Interviewer: The target is hemerythrin from Ferrovibrio sp., and the starting binder is an antibody Fv.
Target sequence: MNSMTMCRCATLETIDVRFLAQGIRNALILGNTVRLMPGQAFLFVSDRDPKPFFYQLKNGFPGIFRWDYLGQGPDIWQICITRIAT
Starting heavy and light chains: VH: EVQLVESGGDLVKPGGSLKLSCAASGFTFRYYAMSWVRQTPDKRLEWVATINEAGDTTYYPDTVKGRFTISRDNAKNTLYLQMSSLKSEDTAMYYCTRVYYLTKYTGPLMTYWGQGTSVTVSS VL: NIMMTQSPSSLAVSAGEKVTMNCKSSQSLLYSKYNINLLAWYQQKPGQSPKLLIYWASNRYSGVPDRFTGSGSGTDFTLTISSVQTEDLAVYYCHQSSSNPPYTFGGGTKLEIK

This is the structural model for those sequences.
């Protein structure tokens, strides 16, 4: 069980992608993101800044998701992605 | 380079106790869950215990529950296995492993293994 | 508890030959939310500790040669070595890590090179 920091909103799940190759981790993060219902969130844990994925969400789904850094490295990055309730 | 070095294996009599240690280096220990896995003389592998990053959540199979305690000291980068009420069936090579899991609903993948420490329980 | 059965228990082949070994679980290992099978393969060469070879049934761990292929789904899984090399002499173990402990290993398949 992962005991790292969790989101403060209605988090459904924490996923740890540190082990995964980039293609697998992108697919899992995107899959969890698009399955969020309004007001839901999930947390993921990465070994590097996933900034490219932030821009993918911002460009592909403008105004739909909120991105919060809860941990900013250098070794552990923790991000909460929230589907905006409205 | 990830390194896991076990120690403390010994010959003990049935009913005895033993504490194993695993010194970790080459990674930030407190960020990783850890497990013990043993290999019996017939070469079968058996998962023995898992502990989360903070050390506050532990899991055991029924075969060792109540007799074995996994613990960690994150300040010393060390994993422990306290064994008591030892039986001949506990004779094995004990491996320290660094663990990955995707979510709390998946079990461990043992991504790195130490070289093992040998425990023999015999009269 | 989930039982893991491997077959054959041992086999011997010449270098360059194709090898297939099987692993069967008593319950499905599919984690349907992510469509992954919680099945791994470990390799243990003589005198060495095990090392991770394949995770989630079909994904090669870093540094594992392309000749190793994992396949299967649900309860039936296969490890294939397309052209066996002499350094592939080992015991191969499958392992399930589904959501409820215990997390169990198969009995192993010993591969020997003639």
């Amino acid at each position: 069980m992962n005991s790292m920091t969790m989101c403060r909103c209605a988090t459904l799940e924490t996923i740890d992608v540190r082990f995964l190759a980039q293609g697998i981790r992108n697919a899992l993060i995107l899959g969890n993101t698009v399955r969020l219902m309004p007001g839901q969130a999930f947390l993921f844990v990465s070994d590097r800044d996933p900034k490219p994925f932030f821009y993918q969400l911002k460009n592909g789904f403008p105004g739909i998701f909120r991105w919060d850094y809860l941990g900013q490295g250098p070794d552990i990055w923790q991000i909460c992605i929230t589907r905006i309730a409205t | 380079e990830v390194q896991l070095v076990e120690s403390g294996g010994d010959l003990v009599k049935p009913g005895g106790s033993l504490k194993l240690s695993c010194a970790a280096s080459g990674f930030t220990f407190r960020y990783y869950a850890m497990s013990w896995v043993r290999q019996t003389p017939d070469k079968r592998l058996e998962w023995v215990a898992t502990i989360n990053e903070a050390g506050d959540t532990t899991y055991y199979p029924d075969t060792v529950k109540g007799r074995f305690t996994i613990s960690r000291d994150n300040a010393k980068n060390t994993l422990y296995l306290q064994m008591s009420s030892l039986k001949s069936e506990d004779t094995a090579m004990y491996y320290c492993t660094r663990v990955y899991y995707l979510t709390k609903y998946t079990g461990p993948l043992m991504t790195y293994w130490g070289q093992g420490t040998s425990v023999t329980v015999s009269s | 508890n989930i039982m893991m059965t491997q077959s054959p228990s041992s086999l011997a082949v010449s270098a360059g030959e194709k090898v297939t070994m099987n692993c069967k679980s008593s319950q499905s290992l599919l984690y349907s939310k992510y469509n992954i099978n919680l099945l791994a393969w470990y390799q243990q060469k003589p005198g060495q500790s095990p090392k991770l070879l394949i995770y989630w049934a079909s994904n090669r761990y870093s540094g594992v040669p392309d000749r190793f292929t994992g396949s299967g789904s649900g309860t039936d899984f296969t490890l294939t070595i397309s052209s066996v090399q002499t350094e592939d002499l080992a015991v191969y173990y499958c392992h399930q890590s589904s959501s409820n402990p215990p997390y169990t290993f198969g009995g192993g398949t010993k591969l020997e090179i003639k």
All structures and effects discussed here come from a structure prediction model, not from measurement, and real binding may differ. Residues are numbered sequentially along each chain. What happens with heavy-chain Y32R/D56G and light-chain Y31L?

Designer: In the template, heavy-chain Y32, in CDR-H1, packs against the target's R18. Heavy-chain D56, in CDR-H2, has no steady contact, and light-chain Y31, in CDR-L1, only grazes the target's E13. The mutant is predicted to bind about as well as the template, which stays. R32 now sits near R18, a pairing of like charges that should be unfavorable, while G56 and L31 touch nothing steadily. Light-chain K33 gains a backbone hydrogen bond to the target's R35, which may help offset the cost, but the edits can't be separated.

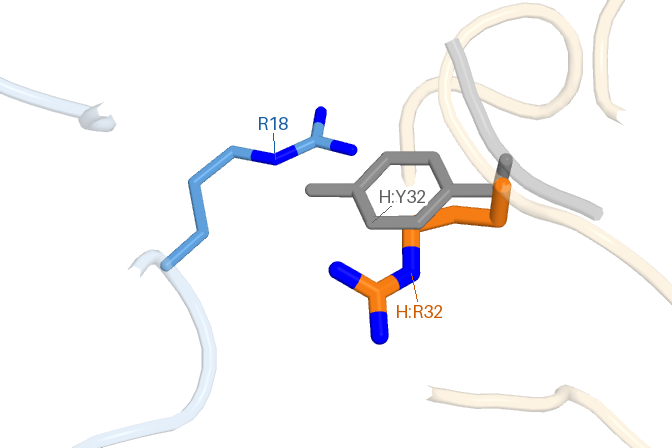
Heavy-chain Y32R beside the target's R18, with the old side chain in gray, the new one in orange and the target in blue. These views use one predicted model apiece and draw its polar contacts as dashes; the description keeps to bonds found in a majority of the models.

Interviewer: Now a lone edit in CDR-H3, heavy-chain Y100W. What does the tyrosine do beforehand?

Designer: Its side chain hydrogen-bonds to the backbone of the target's D16 and packs on D16, F19 and L20. With tryptophan there, the mutant is predicted to bind better, and it becomes the template. W100 keeps the same hydrogen bond and the same neighbors, so the contacts alone don't explain the gain. Its larger aromatic surface is a possible reason.

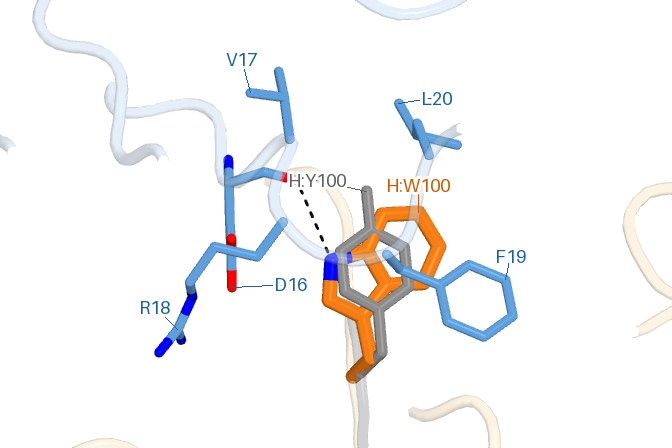
Heavy-chain Y100W near the target's D16, V17, R18, F19 and L20.

Interviewer: Next, heavy-chain W100N with light-chain S32D/Y34V?

Designer: W100 has the contacts just described. Light-chain Y34, in CDR-L1, hydrogen-bonds to the target's E13 and N32 and packs on L28 and N32; its neighbor S32 has no steady contact. This mutant is predicted to bind far worse, so the template is kept. N100 reaches only F19 and loses the bond to D16, V34 merely brushes N32 and R35, and D32 still contacts nothing steadily. Asparagine is probably too small to replace the tryptophan's packing, though Y34V may share the blame.

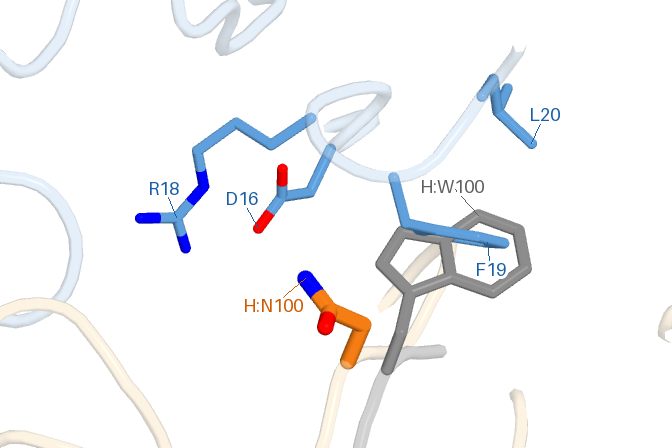
Heavy-chain W100N near the target's D16, R18, F19 and L20.

Interviewer: And heavy-chain R30K/W100Y with light-chain Y34V?

Designer: R30, in CDR-H1, has no steady contact to lose. W100 and Y34 are the residues gripping D16, F19 and L20 on one side and E13, L28 and N32 on the other. The prediction is far worse binding, and the template stands. The model gives no reliable pose, so there are no new contacts to read. Y100 is the starting residue and is workable in that setting, so the loss of Y34's polar group is one suspect, but nothing here isolates it.

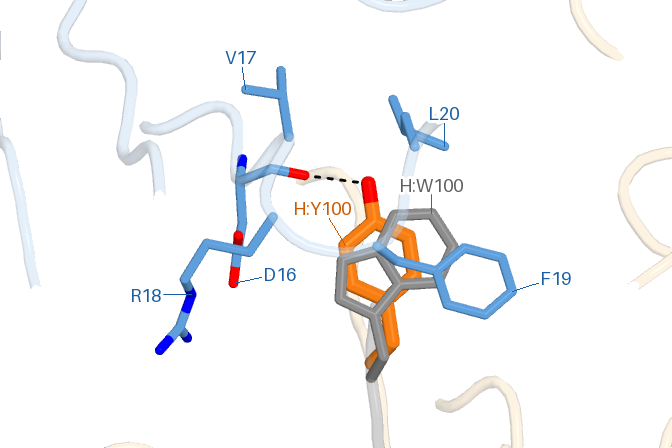
Heavy-chain W100Y near the target's D16, V17, R18, F19 and L20.

Interviewer: What about three heavy-chain edits together, Y31N/Y32N/W100F?

Designer: Y31, in CDR-H1, makes a backbone hydrogen bond to the target's R18 and packs on D75 and I76. Y32 covers R18, and W100 holds D16, F19 and L20. Again the mutant is predicted to bind far worse, and the template remains. N31 keeps its backbone bond but loses D75, and N32 loses R18. F100 still packs on all its old neighbors, yet it can't make the side-chain hydrogen bond to D16. Losing that bond along with aromatic surface at 31 and 32 likely outweighs a new salt bridge from heavy-chain E53 to R18.

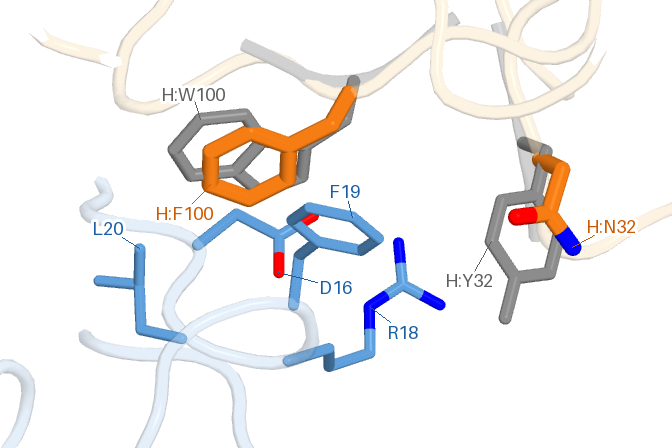
Heavy-chain Y32N and W100F near the target's D16, R18, F19 and L20.

Interviewer: Suppose heavy-chain Y31F is combined with light-chain Y34L/Y61P.

Designer: Y31 and Y34 have the roles already described, and light-chain Y61, in CDR-L2, packs on the target's F19. Predicted binding is essentially unchanged, so the template isn't replaced. F31 keeps every contact of Y31, which suggests the tyrosine's hydroxyl matters little there. P61 still rests on F19. L34 loses its hydrogen bonds and only brushes R35, and the contacts don't make clear why that is tolerated here.

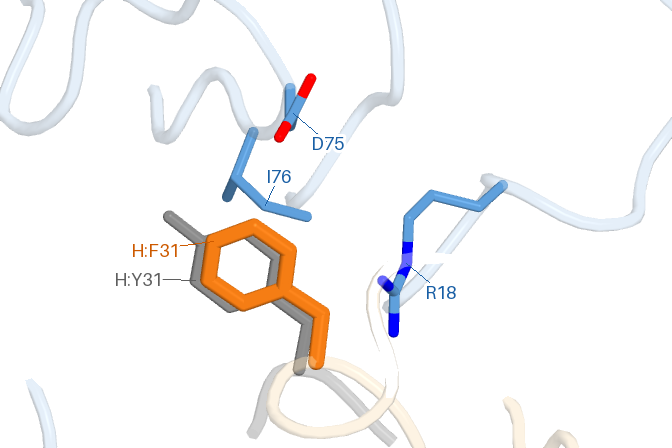
Heavy-chain Y31F near the target's R18, D75 and I76.

Interviewer: Then heavy-chain Y32W/L102F with light-chain N59D?

Designer: Y32 packs on R18. L102, in CDR-H3, shares a backbone-to-backbone hydrogen bond with the target's D16 and packs on L28, while light-chain N59, in CDR-L2, lightly touches I24. The mutant is predicted to bind far worse, leaving the template in place. No trustworthy pose emerges. Phenylalanine may be too bulky for the spot leucine fills, but the other edits could equally contribute.

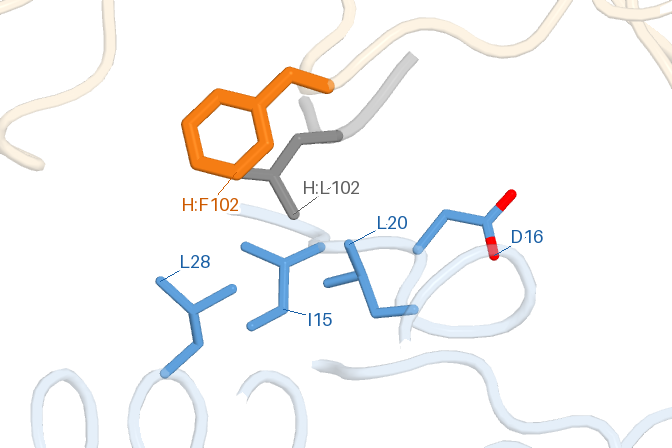
Heavy-chain L102F, laid onto the template's pose, near the target's I15, D16, L20 and L28.

Interviewer: How do heavy-chain T103Y/T111K and light-chain Y61F fare?

Designer: Both threonines are in CDR-H3: T103 packs on the target's E13 and I15, T111 on F19. Y61 also lies on F19. Binding is predicted to be far worse, and the template carries on. The model can't place this mutant with confidence. Tyrosine and lysine are both much larger than threonine, so crowding is a reasonable guess, not a demonstrated cause.

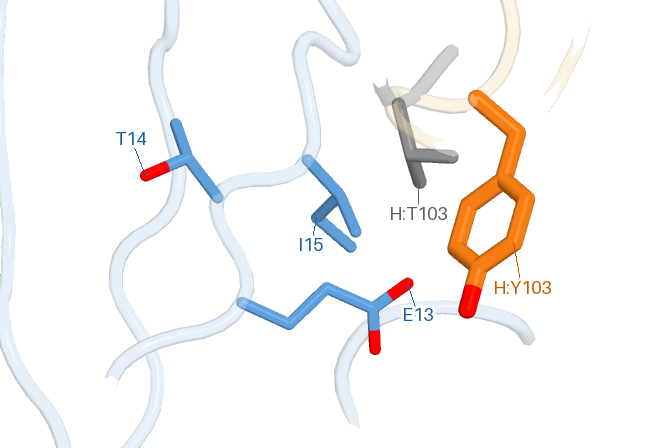
Heavy-chain T103Y, laid onto the template's pose, near the target's E13, T14 and I15.

Interviewer: Now heavy-chain T28P with light-chain Y34A/Y61I?

Designer: T28, in CDR-H1, hydrogen-bonds to the target's D75. Y34 bonds to E13 and N32, and Y61 packs on F19. This mutant is predicted to bind worse, though not drastically so, and the template is retained. P28 still packs on D75 but has no side-chain group to hydrogen-bond with, and A34 makes no steady contact. I61 stays on F19. The lost polar contacts at 28 and 34 are the likeliest reason, without a way to divide the cost.

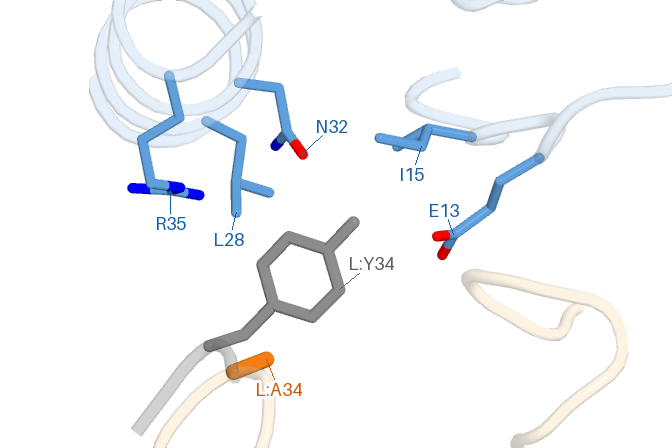
Light-chain Y34A near the target's E13, I15, L28, N32 and R35.

Interviewer: Heavy-chain Y31N/Y32E plus light-chain Y34I. Could a negative charge near R18 help?

Designer: On charge alone, E32 might attract R18, which Y32 covers in the template. But Y31's packing on D75 and I76 and Y34's bonds to E13 and N32 are also at stake. The mutant is predicted to bind far worse, so the template doesn't change. With no dependable pose, whether E32 ever meets R18 is unknown. Losing aromatic side chains at all these positions may be too much for any charge attraction to repay.

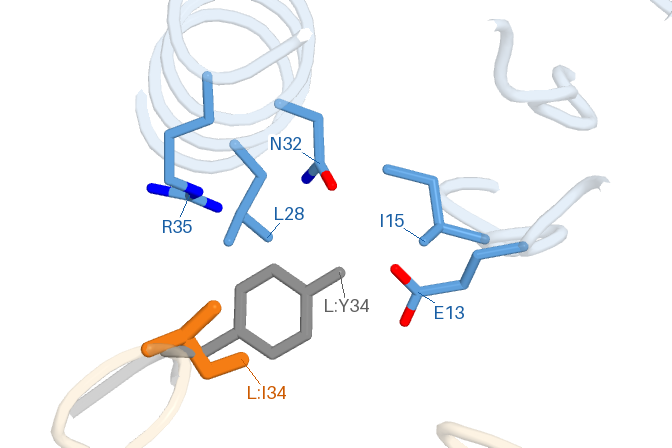
Light-chain Y34I, laid onto the template's pose, near the target's E13, I15, L28, N32 and R35.

Interviewer: And heavy-chain E53I/L102M with light-chain Y34A?

Designer: E53, in CDR-H2, comes only loosely near R18 in the template. L102 bonds to D16 through its backbone and packs on L28, and Y34 has its usual partners. Predicted binding is far worse, and the template holds. Once more the pose is unreliable. Isoleucine removes a negative charge near the positive R18, a plausible cost, but the edits remain entangled.

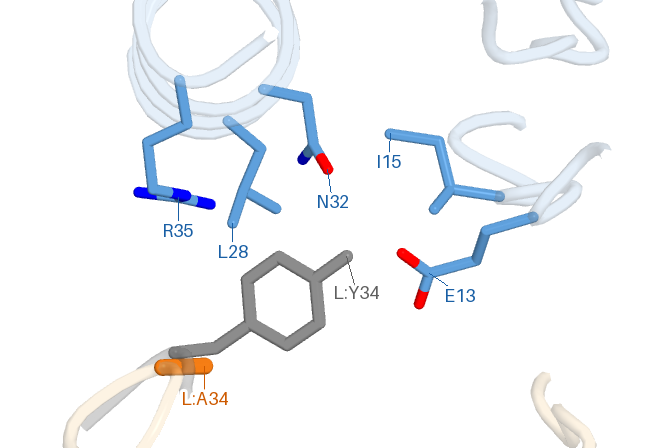
Light-chain Y34A, laid onto the template's pose, near the target's E13, I15, L28, N32 and R35.

Interviewer: Next is heavy-chain Y31F/Y105E with light-chain Y61K.

Designer: Y31 packs on D75 and I76 and bonds to R18 through its backbone. Y105, in CDR-H3, has no steady contact, and Y61 sits on F19. The mutant is predicted to bind better and becomes the template. F31 keeps its contacts, and K61 still packs on F19, presumably through the carbon part of its long side chain. E105 lies near the target's E13, a like-charge pairing that should not help. The contacts don't pinpoint the source of the gain.

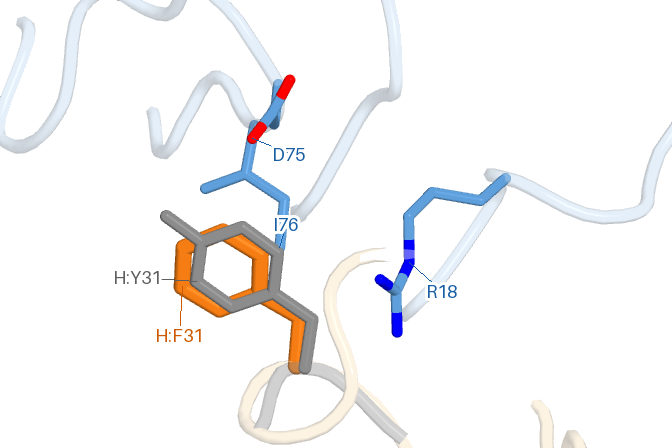
Heavy-chain Y31F near the target's R18, D75 and I76.

Interviewer: From there, heavy-chain T28S/T106I with light-chain K61Y, which restores the starting tyrosine?

Designer: T28 hydrogen-bonds to D75, T106, in CDR-H3, has no steady contact, and K61 packs on F19. Here the mutant is predicted to bind worse, and the template stays. S28 keeps the bond and also packs on D75, and I106 remains without a contact. Y61 now only skims F19, so weaker cover there is the likeliest reason, though T106I isn't excluded.

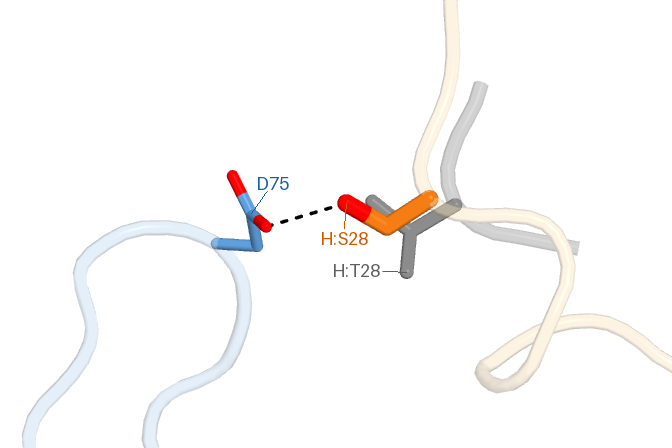
Heavy-chain T28S near the target's D75.

Interviewer: T28S returns, now with W100H/L109T, all in the heavy chain?

Designer: W100 bonds to the backbone of D16 and packs on D16, F19 and L20. L109, also in CDR-H3, packs on F19, and T28 bonds to D75. This mutant is predicted to bind better, and it's the new template. H100 hydrogen-bonds to the backbone of both D16 and R18 while still packing on F19 and L20. T109 gives up its contact, but E53 forms a salt bridge with R18, and light-chain Y55 hydrogen-bonds to the backbone of A21. The added polar contacts probably help, with credit shared among the edits.

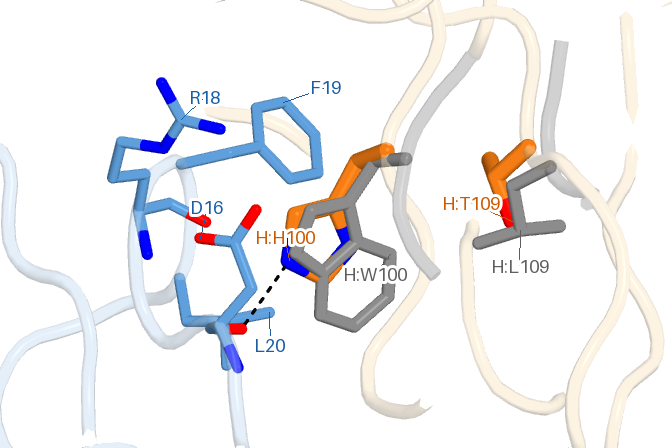
Heavy-chain W100H and L109T near the target's D16, R18, F19 and L20.

Interviewer: What if heavy-chain H100L is made alone?

Designer: That puts H100's bonds to D16 and R18, and its packing on F19 and L20, directly to the test. The mutant is predicted to bind far worse, so the template is unchanged. L100 touches only F19, and Y55 loses its bond to A21. Leucine's side chain can't hydrogen-bond, which likely explains much of the loss, and no other edit clouds the comparison.

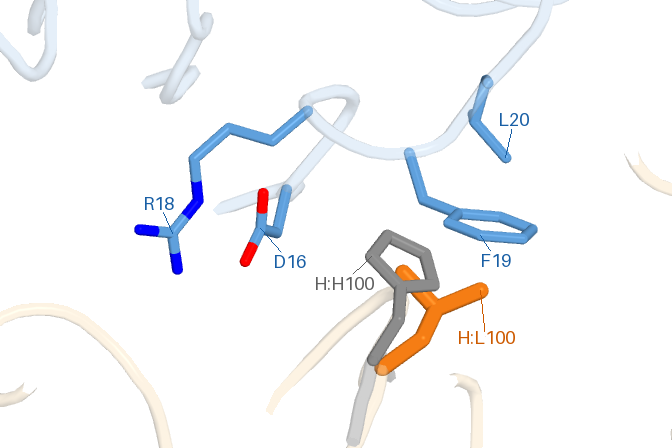
Heavy-chain H100L near the target's D16, R18, F19 and L20.

Interviewer: Which design is best overall?

Designer: The template carrying heavy-chain T28S/Y31F/Y100H/Y105E/L109T and light-chain Y61K. It is predicted to bind far better than the starting design.
Final heavy and light chains: VH: EVQLVESGGDLVKPGGSLKLSCAASGFSFRFYAMSWVRQTPDKRLEWVATINEAGDTTYYPDTVKGRFTISRDNAKNTLYLQMSSLKSEDTAMYYCTRVHYLTKETGPTMTYWGQGTSVTVSS VL: NIMMTQSPSSLAVSAGEKVTMNCKSSQSLLYSKYNINLLAWYQQKPGQSPKLLIYWASNRKSGVPDRFTGSGSGTDFTLTISSVQTEDLAVYYCHQSSSNPPYTFGGGTKLEIK

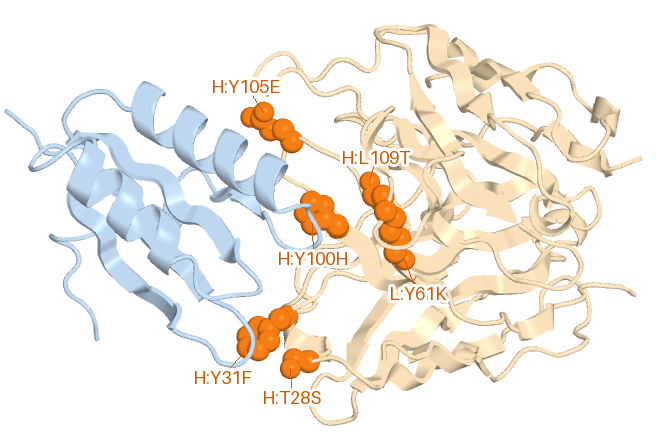
The whole final complex, with the target in pale blue, the binder in pale orange and the changed side chains as orange spheres.

Interviewer: So what does this target want from a binder?

Designer: The predictions favor a heavy-chain 100 that both hydrogen-bonds to the backbone around D16 and packs on F19 and L20. Histidine, tryptophan and tyrosine can do this; leucine, tested alone, is strongly disfavored. Beside it, L102 seems best left alone, since both replacements fall in far worse mutants.

Around R18 and D75, the favored pattern is a small hydroxyl residue at heavy-chain 28, an aromatic at 31 and an acid at 53. Tyrosine at 32 suits R18, although arginine is tolerated in one mixture.

On the light chain, K33 pairs with E13, while L52, Y55 and W56 cover the greasy patch of F19, L20, I24 and L28. Lysine at 61 looks better than tyrosine, with some doubt. Y34 is worth keeping for its polar contacts, but leucine there passes without a clear penalty in one mutant.

What to avoid is losing the hydrogen bond at heavy-chain 100, shrinking the aromatics at 31 and 32 to asparagine, and, more tentatively, placing bulky side chains at 103 and 111.